# Shaping a minibinder against a DUF1292 protein

The target is a DUF1292 domain-containing protein from Eubacteriales, possibly just one domain of it. Its binding site spans a helical face and the neighbouring strands.

Target sequence: MIQTSFENRKLKIEYIEEVEEGIKSSKYKFRVDIKDFDTPCLGIEYDEDEDVIERIWIEEDGFDNDAKGHVVYKIFSLIEYEVIEIMKFMIKHI

The starting binder has 67 residues, with two helices and a trailing loop: SKVEVVKRKIAEFSGVQIVKNAEVLERYRRGEISDEEFNELNERLLREFFNYALRLVKEYGLEDEDV

Modelled complex:
């Protein structure tokens, strides 16, 4: 499978895999790297049957809980408009 | 334009989530909520925001628009 991604000046979005639960799966996993962050990145799990993002998390790489709270603030303030591009990528991929 | 309407709505909701994020962080720093509760609340704030954006992009048909 050719790995699909989108990239602009502020972010990179990658399709990672279909999440298999048994022999059928309606869930898809994506990763968002925000270029103005040091790390971490975001993990997204989209449920096609429910048409909802079921899981979204910060990929932890040694961050304590206080640092994670600060990252959440940065996400809301730094990528508020870029979230449209993330949604567009996800919709078009599925 | 549809794109500008959606951008305005997202900016407004982002402000709501920032206030909630600040409140959650303050409660955590005061020891009022556990590590597990803190992580759950933060992930909920993110999930709410991204699902709101997902609904807007679909409702306004933005997947084919330049933003």
């Amino acid at each position: 499978m050719i790995q699909t991604s989108f990239e602009n000046r502020k972010l990179k979005i990658e399709y990672i895999e279909e999440v298999e639960e048994g022999i059928k799966s309606s869930k898809y996993k994506f990763r968002v790297d925000i270029k103005d962050f040091d790390t971490p990145c975001l993990g997204i799990e989209y449920d096609e049957d429910e048409d909802v993002i079921e899981r979204i998390w910060i990929e932890e790489d040694g961050f304590d809980n206080d640092a994670k709270g600060h990252v959440v603030y940065k996400i809301f303030s730094l990528i508020e408009y870029e979230v449209i591009e993330i949604m567009k990528f996800m919709i078009k991929h599925i | 334009s549809k794109v500008e309407v959606v951008k305005r709505k997202i900016a407004e909701f982002s402000g709501v989530q920032i206030v909630k994020n600040a409140e959650v962080l303050e409660r955590y720093r005061r020891g009022e909520i556990s590590d597990e509760e803190f992580n759950e609340l933060n992930e909920r704030l993110l999930r709410e925001f991204f699902n709101y954006a997902l609904r807007l992009v679909k409702e306004y048909g933005l997947e084919d628009e330049d933003v």

All structures and binding changes here are a computational model's predictions, not observations. Each candidate carries several binder mutations and is compared with the parent sequence, the best design so far. Because mutations come together, explanations are inferences.

## The rim and the central groove

What happens with Q17→S, E65→R and D66→E? Predicted affinity is about unchanged, so the parent stays. Serine still rests against target F76. In the loop, position 65 hydrogen-bonds to target K88 through its backbone, which a new side chain can leave intact, and position 66 only grazes that lysine.

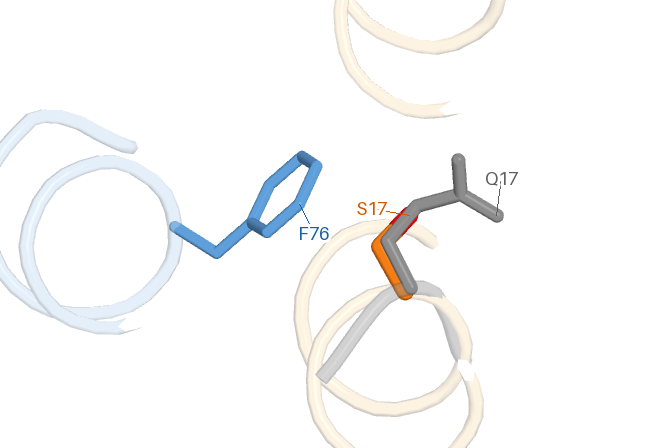
Q17→S beside target F76, with the old side chain gray, the new one orange and target residues blue. Here and below, any dashes link polar atoms that lie close in one sampled model; some don't hold up in repeat predictions, and the text doesn't count them.

How do A11→G, R47→M and F50→D fare? Predicted affinity decreases sharply, and no reliable complex emerges. In the parent, F50 of the second helix fills a groove lined by target L42, I44, I56, I75, V83 and M87. Burying a charge there is probably costly, though glycine may also loosen the first helix.

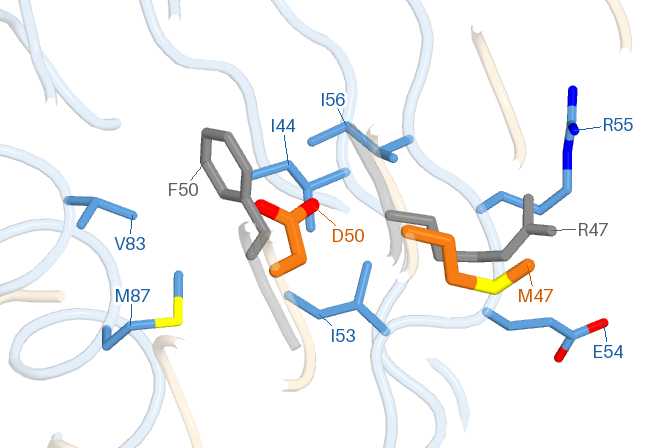
F50→D and R47→M overlaid on the parent's pose, near target I53, I56, V83 and M87.

What follows from K7→A, N21→H and L54→F? Predicted affinity increases, and this candidate becomes the parent sequence. H21 keeps asparagine's contacts with target V72 and Y73, reaches F76 and hydrogen-bonds to the backbone of G69. F54 extends leucine's contacts with target Y46, M87 and I91 to I94, while A7 still meets target Y81. The rings plausibly cover more hydrophobic surface, but no mutation can be credited alone.

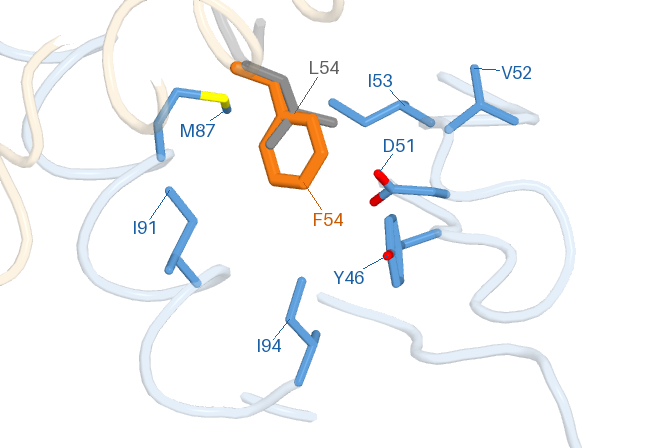
L54→F among target Y46, M87, I91 and I94.

And with V3→E, I18→M and F54→L? Predicted affinity decreases. E3 forms a salt bridge with target K88 but sits near the like charge of E85. M18 keeps isoleucine's partners, while L54 trades target I94 for I53. Repulsion or altered packing could be responsible.

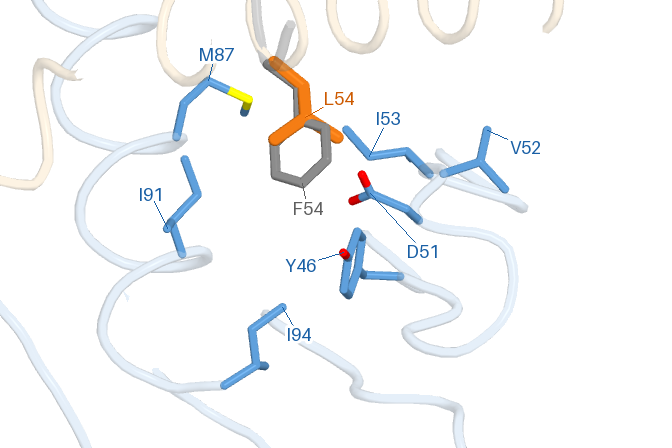
F54→L among target Y46, I53, M87 and I91.

## The two ends of the site

Where do F38→G, N39→E and R55→F lead? To a large decrease in predicted affinity, with no dependable binding pose. The parent's F38 lies against target N65, its N39 hydrogen-bonds to the same residue, and its R55 forms a salt bridge with target D51. These mutations may weaken both ends at once, and glycine suits a helix poorly.

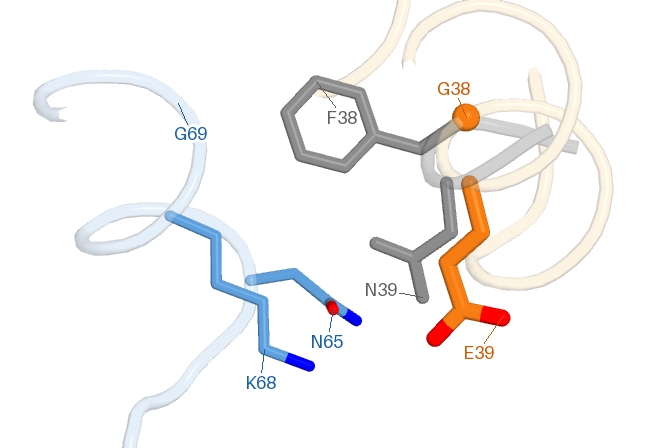
N39→E and F38→G overlaid on the parent's pose, beside target N65, K68 and G69.

What about Y28→F, F50→P and A53→R? Predicted affinity decreases steeply, and the model cannot place the binder with confidence. Position 28 loses the hydroxyl that bonds to target N65. Probably more seriously, proline removes the ring from the groove and disrupts the helix, while arginine brings bulk and charge next to target M87.

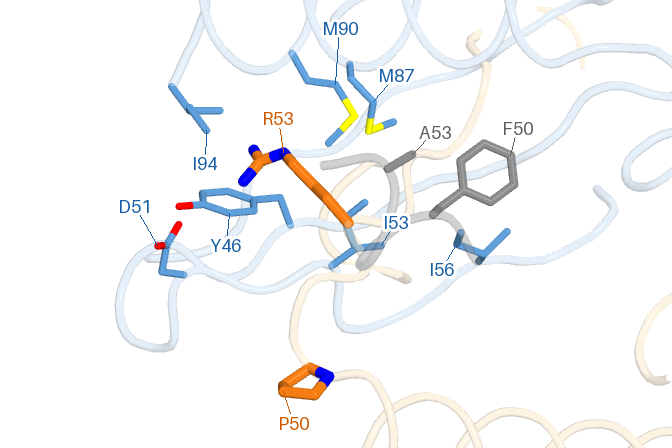
F50→P and A53→R overlaid on the parent's pose, near target I53, I56 and M87.

What is the effect of V6→I, V57→W and E63→K? Predicted affinity decreases. I6 only brushes target I84, where valine sat snugly, and K63 loses glutamate's contact with target I91. Tryptophan reaches the same target residues as valine (I84, M87, K88 and I91), so its bulk finds no new partner.

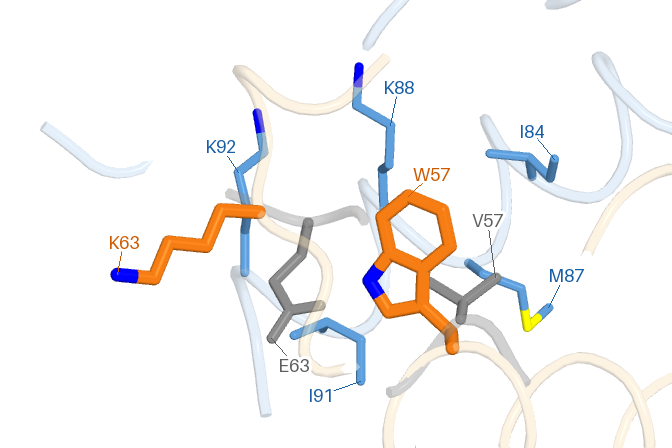
V57→W and E63→K near target I84, M87, K88, I91 and K92.

How does the binder respond to D35→E, N39→Q and F50→E? Predicted affinity decreases greatly, leaving no credible pose. The longer side chains at 35 and 39 may upset hydrogen bonds to target N65. The likelier cause is again an acid replacing F50 in the hydrophobic groove.

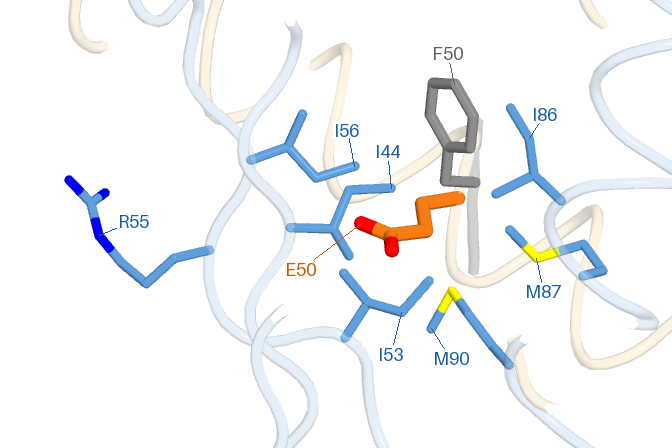
F50→E overlaid on the parent's pose, near target I44, I56 and M87.

## The strand edge and the helical face

What do A7→V, N51→H and L62→K do? They bring a large decrease in predicted affinity. N51 hydrogen-bonds to the backbone of target I53, whereas histidine merely touches V52, which may leave the strand edge unsatisfied. K62 gives up leucine's contact with target K88, perhaps through repulsion. V7 still meets target Y81, but binder V3 no longer does.

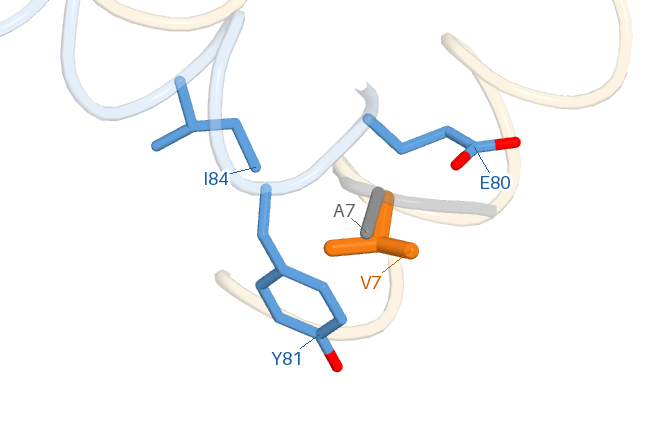
A7→V beside target E80, Y81 and I84.

What comes of A53→I, F54→L and E63→T? Predicted affinity decreases. Isoleucine adds target V83 to alanine's contact with M87, leucine lets go of target I94, and T63 swaps target I91 for a backbone hydrogen bond to K88. Binder Y28 also loses its bond to target N65. A branched residue at 53 may shift how the helices sit.

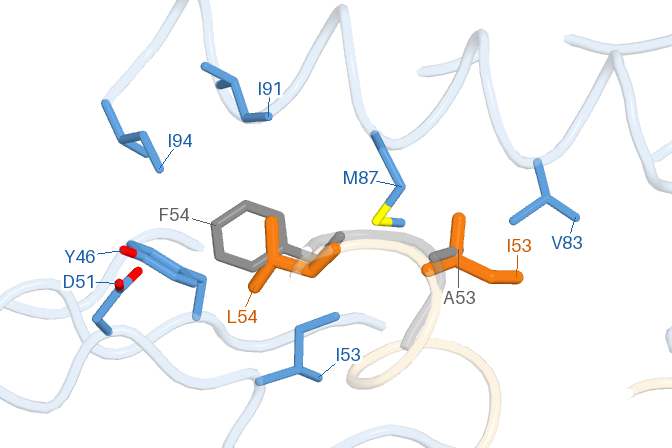
F54→L and A53→I near target Y46, V83, M87, I91 and I94.

And if the mutations are I18→K, F38→N and F54→L? Predicted affinity holds roughly steady, and the parent is kept. K18 loses target S77 but still lies along Y73 and F76, as lysine's long hydrocarbon stem allows. N38 scarcely reaches target N65, and L54 again misses target I94. Neither phenylalanine seems indispensable, unless lysine is offsetting a loss.

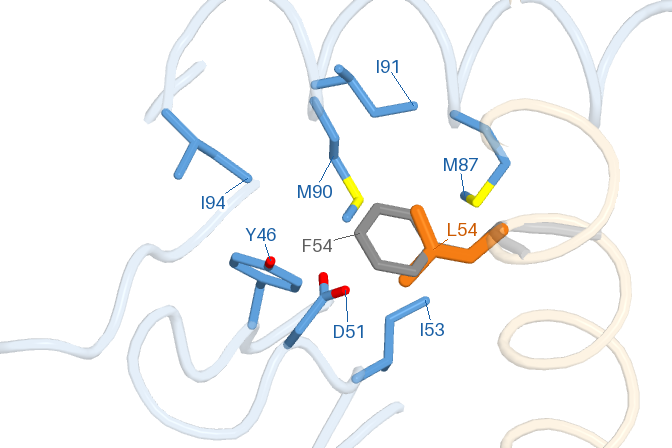
F54→L near target Y46, M87, I91 and I94.

What results from L46→H, F49→L and A53→N? Predicted affinity decreases drastically, with no trustworthy complex. In the parent, L46 nestles among target I56, V72, I75 and F76, F49 covers F76 and V83, and A53 meets M87. Two polar replacements and a smaller hydrophobe probably leave this oily strip poorly matched.

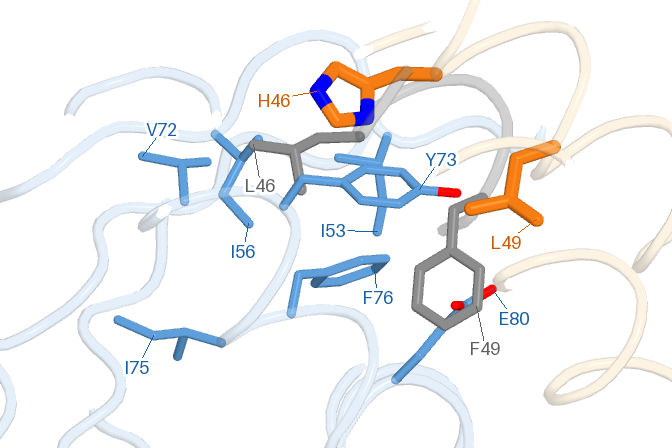
L46→H and F49→L overlaid on the parent's pose, near target I56, V72, I75 and F76.

How do A7→I, R47→M and L62→A compare? Predicted affinity decreases. Methionine shifts from arginine's partners, target I53 and E54, to R55 and I56, and A62 loses target K88. I7 adds target I84, but binder V3 leaves Y81, as it did alongside V7. Extra bulk at 7 may displace the start of the helix.

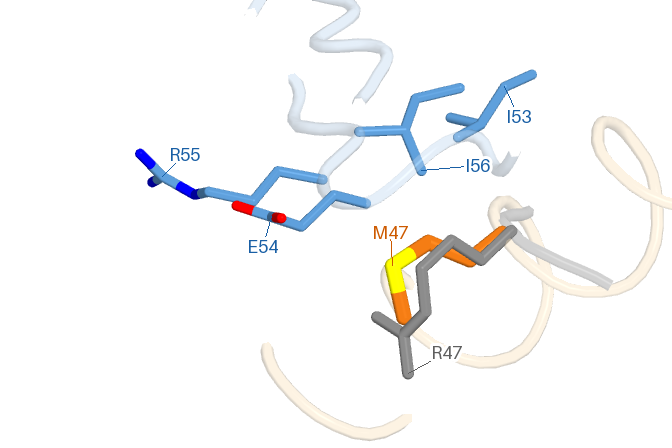
R47→M along target I53, E54, R55 and I56.

## The polar margin and the helix packing

What changes with R29→E, D35→T and A53→T? Predicted affinity decreases. Reversing the charge at 29 removes the salt bridge to target D66, and T35 touches target N65 without aspartate's hydrogen bond. T53 gains target V83, apparently too little to make up for these polar losses.

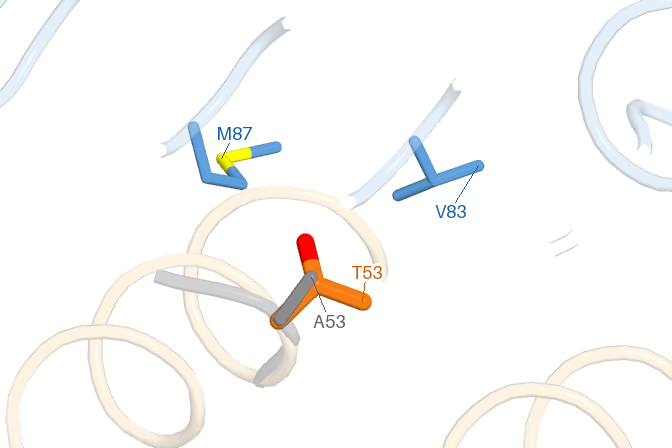
A53→T beside target V83 and M87.

Do L46→I, E63→R and E65→R make a difference? Predicted affinity barely moves, so the parent remains. I46 loses target F76 but keeps I56, V72 and I75, suggesting that another aliphatic residue can serve here. The loop rearranges: R63 trades target I91 for a backbone bond to K88, R65 has no lasting partner, and binder D64 pairs with target K92.

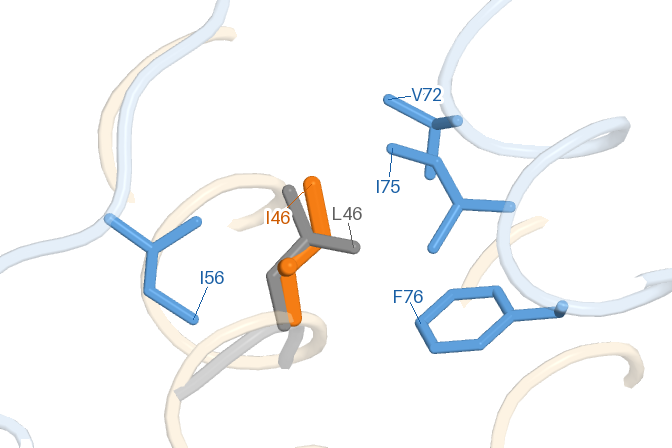
L46→I among target I56, V72, I75 and F76.

What happens with E4→R, I18→K and F49→Y? Predicted affinity increases, making this the new parent sequence. Y49 keeps the ring contacts with target F76 and V83 and adds I75. K18 again lies along target Y73 and F76, while position 4 only skims target Y81 before and after. Tyrosine may fit better, and added positive charge may suit this acidic target, but the effects cannot be separated.

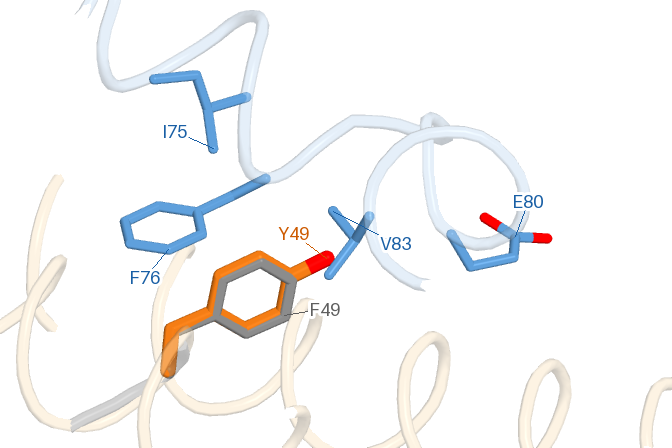
F49→Y near target I75, F76, E80 and V83.

How do V5→I, S14→A and A53→V fare? Predicted affinity decreases. Position 5 stays clear of the target, but alanine cannot make S14's hydrogen bond to the backbone of target F76. V53 gains target V83 while binder F50 loses it and Y49 loses target I75, which suggests crowding.

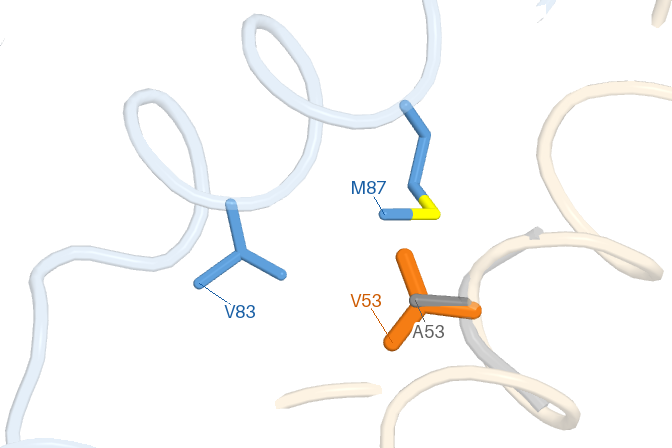
A53→V beside target V83 and M87.

## The whole interface

The best design carries E4→R, K7→A, I18→K, N21→H, F49→Y and L54→F. Its predicted affinity exceeds that of the starting binder, and its interface is modelled with confidence.

Final sequence: SKVRVVARKIAEFSGVQKVKHAEVLERYRRGEISDEEFNELNERLLREYFNYAFRLVKEYGLEDEDV

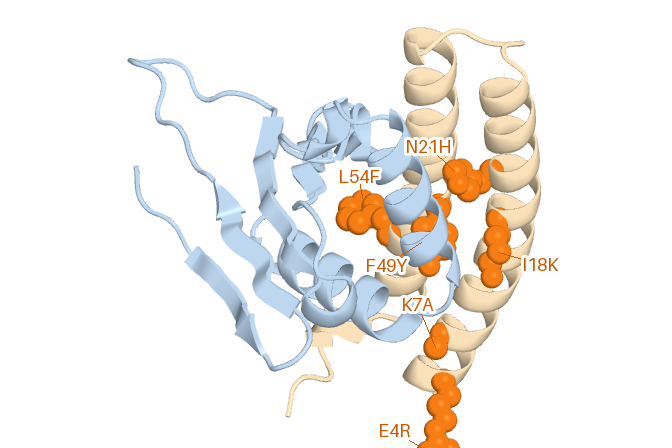
The final complex, with the target pale blue, the binder pale orange and side chains that differ from the start as orange spheres.

The predictions favor a hydrophobic stripe on the binder's second helix: an aliphatic residue at 46, aromatics at 49 and 50, phenylalanine or perhaps leucine at 54, and valine at 57. It covers target I56, I75, F76, V83, M87 and I91. Alanine is favored at 7 and 53, since every candidate enlarging either fared worse, though always alongside other mutations.

Around that stripe, they favor binder S14, H21 and N51 bonding to the target's backbone, D35 and N39 bonding to target N65, R29 pairing with target D66, and L62 resting on target K88. Binder positions 17, 18 and 65 appear more forgiving. Above all, the predictions argue against acids or proline at 50, polar residues along the stripe, and added bulk at the expense of hydrogen bonds.